Target sequence, a EutP/PduV family microcompartment system protein from Thermodesulfobacteriota: MKKTMLIGETRAGKSSLIRALSGEEFHSHRAMAVEYFGDFINTPGEFLENSRYYHALITSSADCDTLIMVQDATRNTSLFPPLFAPIFNRPVVGVISKMDAPNANAERAELFLRNAGARTIVPTSAKDGTGIDVLRDMLD

Starting binder sequence, a 116-residue nanobody: QLQLVESGGGLVQAGGSMRLSCAASGTYDIPVMGWHRQAPGKQRELVAKITNKRIYYDDSVKGRFTISRDNTKNTVYLQMNSLKVEDTAVYYCAAQAFVNLLGRYWGQGTQVTVSS

Predicted structure:
Amino acid sequence: MKKTMLIGETRAGKSSLIRALSGEEFHSHRAMAVEYFGDFINTPGEFLENSRYYHALITSSADCDTLIMVQDATRNTSLFPPLFAPIFNRPVVGVISKMDAPNANAERAELFLRNAGARTIVPTSAKDGTGIDVLRDMLD
Amino acid sequence: QLQLVESGGGLVQAGGSMRLSCAASGTYDIPVMGWHRQAPGKQRELVAKITNKRIYYDDSVKGRFTISRDNTKNTVYLQMNSLKVEDTAVYYCAAQAFVNLLGRYWGQGTQVTVSS
């Protein structure tokens, strides 16, 4: 399985996505720390939320084969800068999370991820399993 | 527009066999197809699914049911052997397909009734 790093806003659903993809219990134990769990690298939302930590994301990305940029479907803003994805020099998959939510807006979230430079975009719900099989097959 | 057309349901005696089919309309990319069922008074639950790389079965049907897929026709099949009364349910074909962004699509359902 590809070593996969997740980047996303706090509460975007990164931990839930790891649990859905792995089928195992995962709980983030440390704020402000990169966490390794099997083939996953979970990054703190704070590293995206504060640009002074972008270098930590870039440094950590050297350990991965693929990046996932997680955009919450319920958010009407995005923290991903324009053309953020190419900075990492790794294949990037954009993931729209929380598609099961009643206020999810897939078109808005897709636009945010495309503006950030993601070309492959997968809508998902860790709750009902939408997109999880597709994403897992991409990571094999 | 993606439509899922199910066939093959009906009445069968316990211990019997039945085959369900589901054909997807159009020429869409459909990375996931499968079957769910809903018994009276229960929630809809996954029975089996097939992806480009994997097959999954619920534990209650392993060894008795076989899912298969004809990719040239975008058709999924469920061979159900050794049927039990508790297999009685409405069976729904399900797909995840790129009509635009990846979405979930359902058939209308077909009744399977297993009599003792």
């Amino acid at each position: 399985m590809k070593k996969t790093m997740l980047i996303g806003e706090t509460r975007a659903g990164k931990s839930s996505l790891i649990r859905a993809l792995s089928g195992e219990e995962f709980h983030s134990h440390r704020a402000m720390a990169v966490e390794y769990f099997g083939d996953f690298i979970n990054t703190p939302g704070e590293f995206l939320e504060n640009s002074r930590y972008y270098h930590a994301l870039i440094t950590s990305s050297a350990d991965c084969d693929t990046l996932i940029m997680v955009q919450d479907a319920t958010r009407n803003t995005s923290l991903f800068p324009p053309l953020f994805a190419p900075i990492f020099n790794r294949p990037v998959v954009g993931v729209i999370s929380k598609m099961d939510a009643p206020n999810a807006n897939a078109e808005r979230a897709e636009l945010f991820l495309r503006n950030a430079g993601a070309r492959t975009i997968v809508p998902t719900s860790a709750k009902d399993g939408t997109g999880i099989d597709v994403l897992r097959d991409m990571l094999d | 527009q993606l439509q899922l057309v199910e066939s093959g349901g009906g009445l069968v005696q316990a211990g019997g066999s039945m085959r369900l089919s589901c054909a997807a309309s159009g020429t869409y990319d459909i990375p996931v197809m499968g079957w769910h069922r809903q018994a009276p008074g229960k929630q809809r639950e996954l029975v089996a699914k097939i992806t480009n790389k994997r097959i999954y079965y619920d534990d209650s049907v392993k060894g008795r049911f076989t899912i298969s897929r004809d990719n040239t026709k975008n058709t999924v099949y469920l061979q159900m052997n050794s049927l039990k009364v508790e297999d009685t349910a409405v069976y729904y074909c399900a797909a995840q397909a790129f009509v635009n962004l990846l979405g979930r699509y359902w058939g209308q359902g077909t009744q399977v009734t297993v009599s003792s």

Numbering runs sequentially along each chain, without an antibody scheme. The site includes an acidic target helix bearing Asp133, Val134, Arg136 and Asp137, followed by Asp140. The binder's CDR2 loop meets the charged residues, while CDR1 touches Val134. CDR3 covers target Thr130 and Gly131 in the preceding loop and reaches Pro123, Ala106 and Glu110.

All structures and binding outcomes here are computed predictions, not measurements.

## Variant 1

Problem: Would Asn52Tyr + Lys53Arg be predicted to bind better or worse than the starting design?

Solution: Far worse. In CDR2, Asn52 only grazes target Asp137, while Lys53 hydrogen-bonds to that residue's backbone and lies against it and target Asp140. The variant has no reliable placement, and neither replacement can be blamed alone.

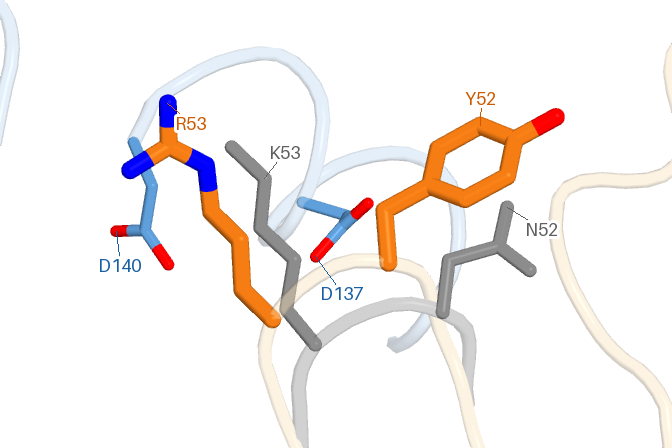
Asn52Tyr + Lys53Arg, with old side chains in gray, new ones in orange, and target Asp137 and Asp140 in blue. In every panel, a dashed line is a polar contact in that particular model; some don't hold up in repeat predictions, and the text doesn't count them.

## Variant 2

Problem: How is Asn52Arg expected to bind compared with the starting design?

Solution: More tightly, and it becomes the working design. Where asparagine hardly met target Asp137, Arg52 hydrogen-bonds to it through the binder's backbone. The new side chain may help indirectly, by settling the loop or adding positive charge near an acidic surface.

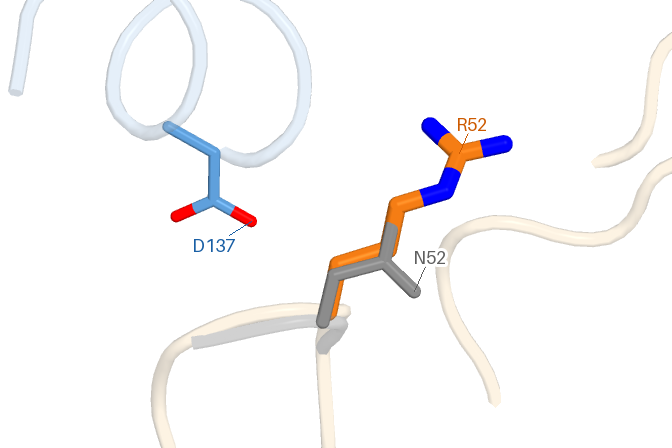
Asn52Arg beside target Asp137.

## Variant 3

Problem: What is the predicted binding consequence of Gln96Tyr?

Solution: Decline, and a large one. Gln96 in CDR3 hydrogen-bonds to the backbone of target Gly131. Tyrosine loses that bond and rests on target Thr130, which binder Arg104 no longer leans against. The ring's contact seems a poor exchange for both.

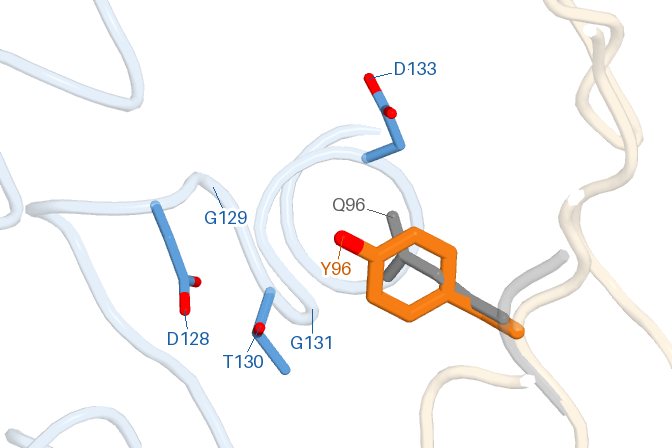
Gln96Tyr with target Asp128, Thr130, Gly131 and Asp133.

## Variant 4

Problem: Up, down or flat: predicted binding after Val32Lys + Lys53Arg?

Solution: Sharply down. Val32 in CDR1 brushes target Asp133 and Val134, while binder Lys53 engages Asp137 and Asp140. No convincing complex emerges despite the added positive charge. Lys53Arg again comes with a partner, so its own effect is unknown.

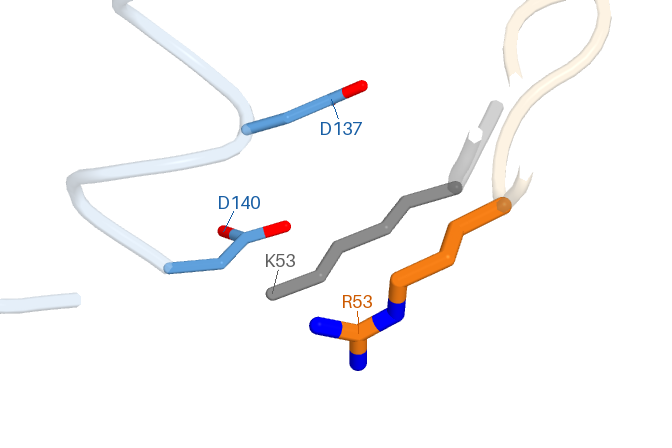
Lys53Arg, laid onto the working design's pose, near target Asp137 and Asp140.

## Variant 5

Problem: Is Ala97Leu predicted to improve binding, or is it a liability?

Solution: It is a serious liability. Ala97 in CDR3 has no lasting contact with the target, yet leucine leaves the binder's position uncertain. The contacts do not explain this, though the loop may need a small residue to keep its shape.

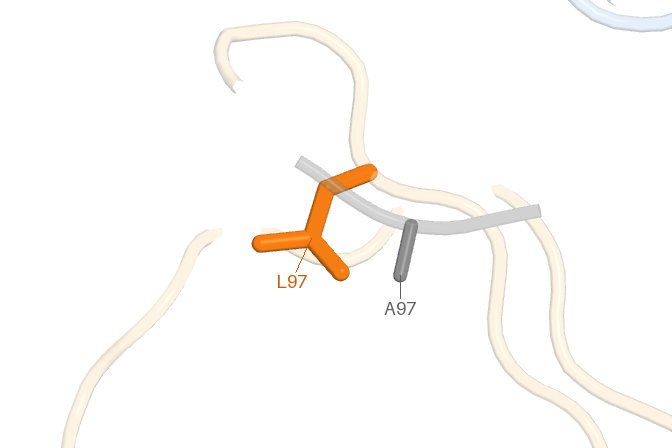
Ala97Leu, with no target residue near enough to draw.

## Variant 6

Problem: Does Lys49Trp favor or disfavor modelled binding?

Solution: It strongly disfavors it. Lys49 in CDR2 lies against target Asp133 and forms a salt bridge with it. Bulky, neutral tryptophan cannot supply that charge pair, which may be why the variant finds no dependable fit.

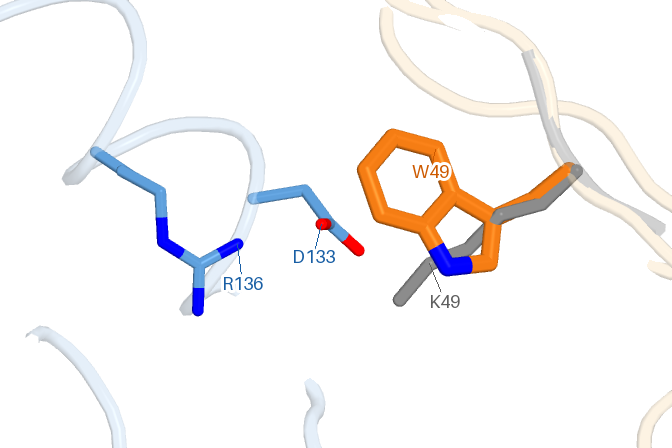
Lys49Trp, overlaid on the working design's pose, with target Asp133 and Arg136.

## Variant 7

Problem: Would Val32Asn be predicted to bind better or worse than the working design?

Solution: Far worse. Valine makes only glancing contact with target Asp133 and Val134, but similarly sized asparagine yields no trustworthy complex. Valine's nonpolar, branched shape may support the binding loops.

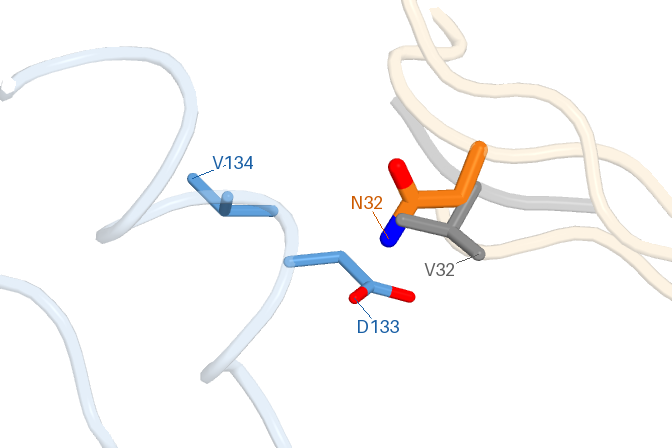
Val32Asn near target Asp133 and Val134.

## Variant 8

Problem: How is Lys53His expected to bind compared with the working design?

Solution: Much more weakly. Lysine reaches the backbone of target Asp137 and lies along Asp140, whereas the histidine variant cannot be placed with confidence. Shorter and mostly uncharged, histidine probably suits this acidic helix end less well.

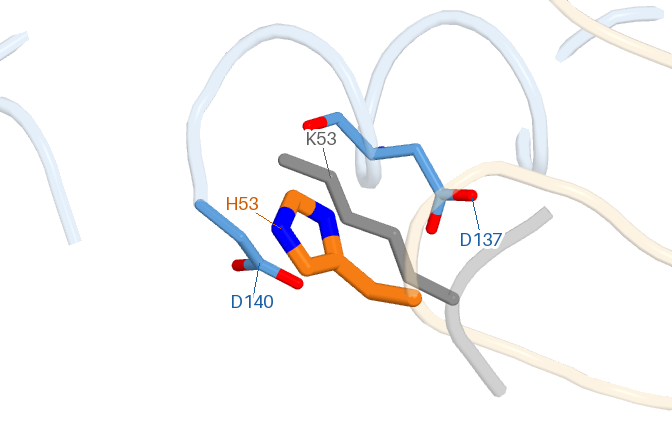
Lys53His beside target Asp137 and Asp140.

## Variant 9

Problem: What verdict describes the predicted effect of Thr51Val + Leu102Met on binding?

Solution: Decline, by a wide margin. Thr51 in CDR2 touches target Asp133 and hydrogen-bonds to Asp137, while Leu102 in CDR3 sits on target Pro123 and Val134. The variant has no clear docking position. Valine lacks the hydroxyl and methionine is more flexible than leucine, so either could contribute.

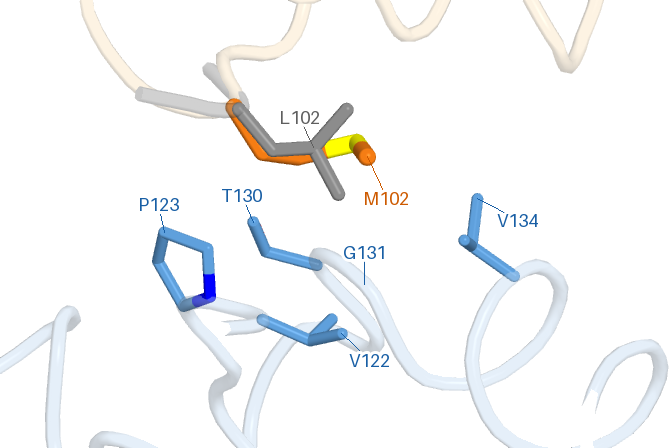
Leu102Met among target Val122, Pro123, Thr130, Gly131 and Val134.

## Variant 10

Problem: Is computed binding up, down or flat after Thr51Gln?

Solution: Far down. Threonine's short side chain fits against target Asp133 while bonding to Asp137. Glutamine can also donate hydrogen bonds, yet gives no settled arrangement, suggesting that length and shape matter as well as polarity.

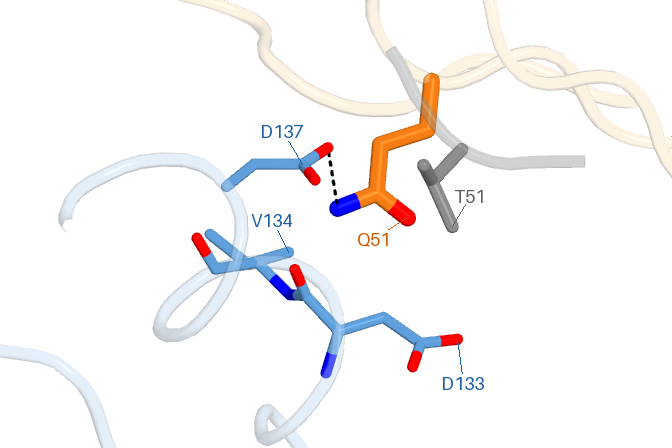
Thr51Gln with target Asp133, Val134 and Asp137.

## Variant 11

Problem: Does Val32His improve predicted binding, or is it a liability?

Solution: It is a major liability. Valine's light touch on target Asp133 and Val134 gives way to an uncertain interface. As with asparagine, a more polar residue of different shape appears unable to fill valine's role.

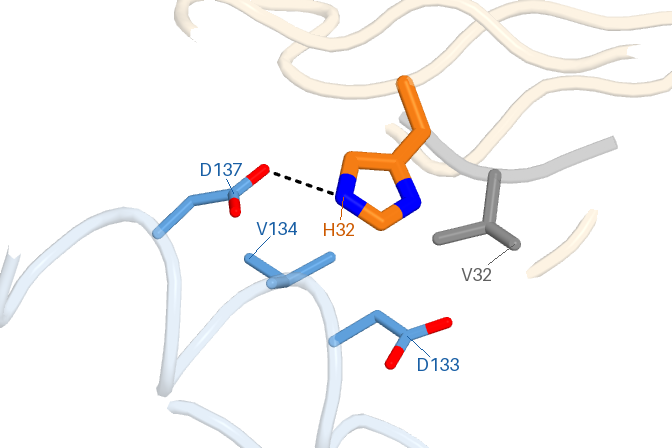
Val32His near target Asp133, Val134 and Asp137.

## Variant 12

Problem: Is Gln96Ser expected to favor or disfavor binding?

Solution: It disfavors it. Serine, probably too short to reach target Gly131, makes no persistent contact. Binder Arg104 also loses its hydrogen bond to the backbone of target Asp128 and its contact with Thr130. Farther off, binder Arg54 loses a salt bridge to target Asp137 and sits near the like-charged Arg136.

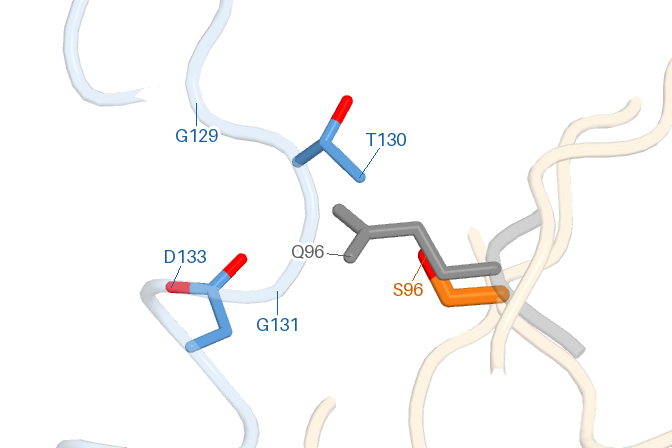
Gln96Ser with target Gly129, Thr130, Gly131 and Asp133.

## Variant 13

Problem: Would Leu102Phe be predicted to bind better or worse than the working design?

Solution: Worse. Phenylalanine keeps leucine's contacts with target Pro123 and Val134 and adds Thr130 and Gly131. Touching more of the target need not mean fitting it better, and the rigid ring may crowd this loop.

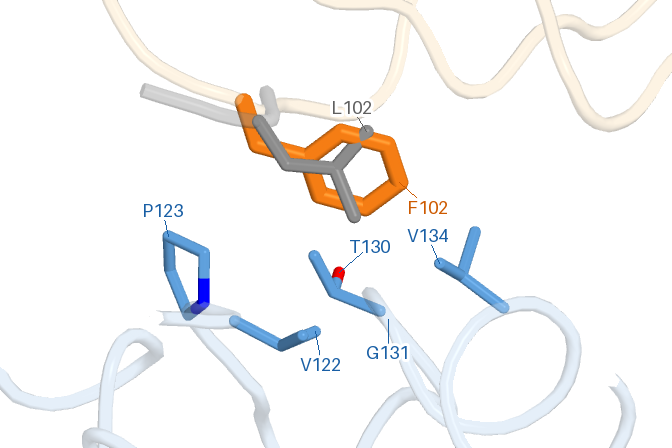
Leu102Phe among target Val122, Pro123, Thr130, Gly131 and Val134.

## Variant 14

Problem: How does the modelled binding of Gln96Arg + Arg104Glu compare with the working design's?

Solution: It is much weaker. Binder Gln96 and Arg104 bond to the target backbone at Gly131 and Asp128 respectively, and replacing both leaves no credible pose. Glu104 might be repelled by Asp128, or Arg96 might be too long, but the effects cannot be separated.

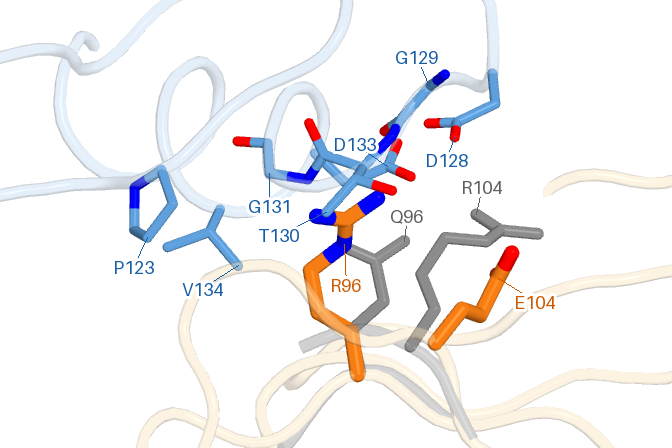
Gln96Arg + Arg104Glu, laid onto the working design's pose, near target Asp128, Thr130, Gly131 and Asp133.

## Variant 15

Problem: What does Pro31Tyr mean for predicted binding?

Solution: Decline, and a steep one. Pro31 in CDR1 rests on target Val134, a compact nonpolar pairing. With tyrosine the binding mode is unresolved, perhaps because the large ring lacks room or the loop loses proline's rigidity.

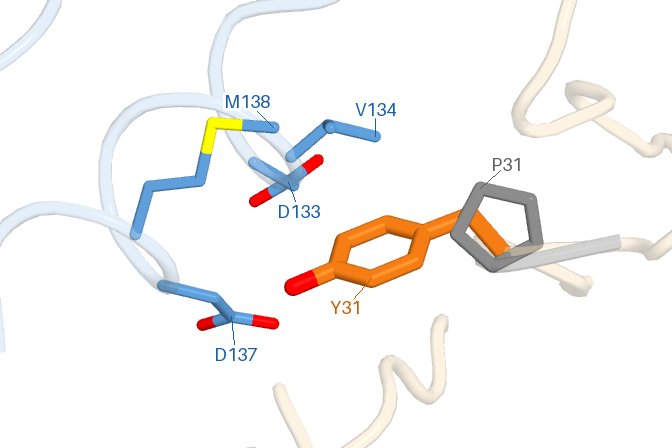
Pro31Tyr, overlaid on the working design's pose, with target Asp133, Val134, Asp137 and Met138.

## Variant 16

Problem: Up, down or flat: expected binding after Lys49Glu?

Solution: Steeply down. The salt bridge partner of target Asp133 becomes a like charge, and no reliable complex is predicted. Together with the tryptophan variant, this suggests that binder position 49 needs its positive charge.

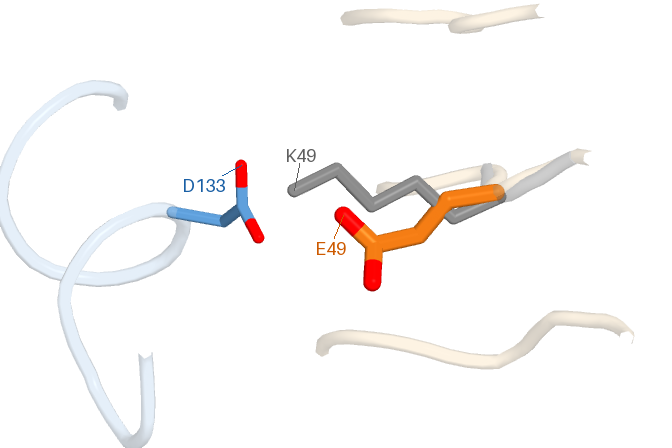
Lys49Glu, laid onto the working design's pose, beside target Asp133.

## Variant 17

Problem: Is Pro31Ile an improvement or a liability for predicted binding?

Solution: A liability. Isoleucine still touches target Val134, but binder Arg54 loses its salt bridge to target Asp137. The cost is smaller than with tyrosine, suggesting that a moderate nonpolar side chain preserves the local contact while proline better positions the loops.

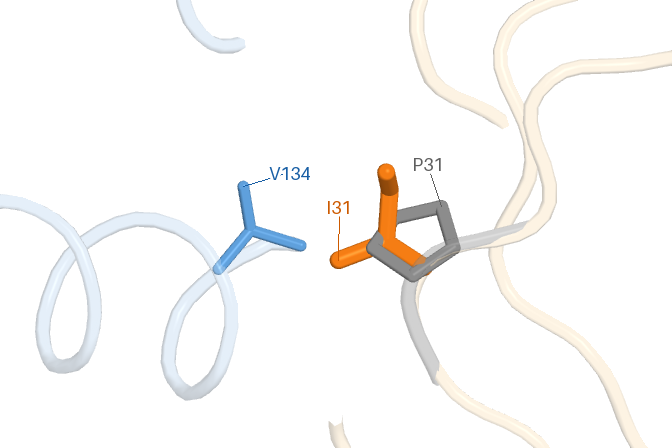
Pro31Ile against target Val134.

## Variant 18

Problem: Does Gln96Glu + Asn100Gly favor or disfavor computed binding?

Solution: It strongly favors it, and both replacements join the working design. Glu96 keeps the hydrogen bond to the backbone of target Gly131 and adds contact with Thr130, despite the nearby negative Asp133. Binder Arg104 now hydrogen-bonds to Thr130 instead of resting on it. Position 100 in CDR3 has no steady contact before or after. Glutamate may accept the backbone bond better, and glycine may ease a turn, but neither can be credited alone.

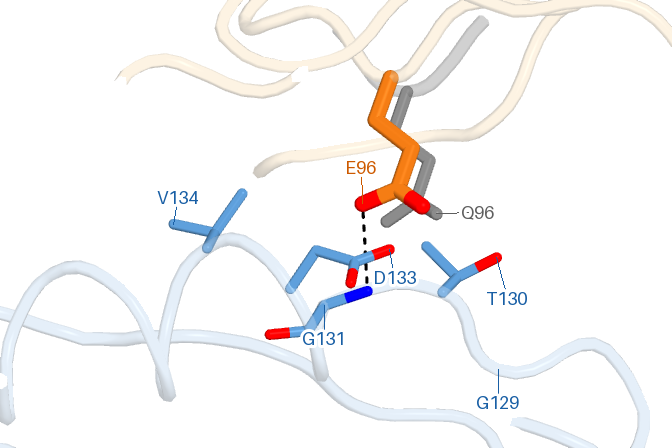
Gln96Glu with target Gly129, Thr130, Gly131, Asp133 and Val134.

## What the predictions favor

The best design overall is Asn52Arg + Gln96Glu + Asn100Gly, predicted to bind far better than the start through a confidently modelled interface.

Its sequence: QLQLVESGGGLVQAGGSMRLSCAASGTYDIPVMGWHRQAPGKQRELVAKITRKRIYYDDSVKGRFTISRDNTKNTVYLQMNSLKVEDTAVYYCAAEAFVGLLGRYWGQGTQVTVSS

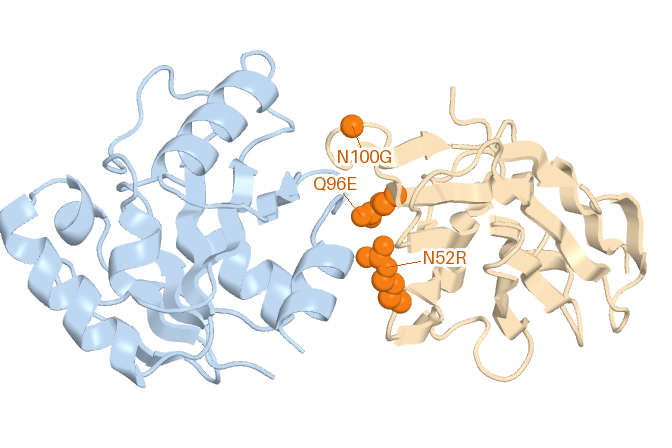
The final complex, with the target pale blue, the binder pale orange, and side chains that differ from the start as orange spheres.

Against the target's acidic helix, the predictions favor a positive CDR2. Binder Lys49 pairs with target Asp133, and binder Arg54 with target Asp137 and Asp140. The binder's short Thr51, the backbone of Arg52 and the long Lys53 supply hydrogen bonds to target Asp137.

Along the target loop from Asp128 to Gly131, they favor polar side chains with enough reach to bond to the backbone: binder Arg104 and Glu96, the latter accompanied by Gly100. Nonpolar contact comes from binder Pro31 on target Val134, binder Leu102 on Pro123 and Val134, and binder Leu101 on Ala106 and Glu110.

They disfavor aromatic rings at binder positions 31, 49, 53, 96 and 102, a negative charge at 49, glutamine at 51 and a short serine at 96. They also favor keeping Val32 and Ala97 small and nonpolar, even though these binder residues make little or no contact with the target.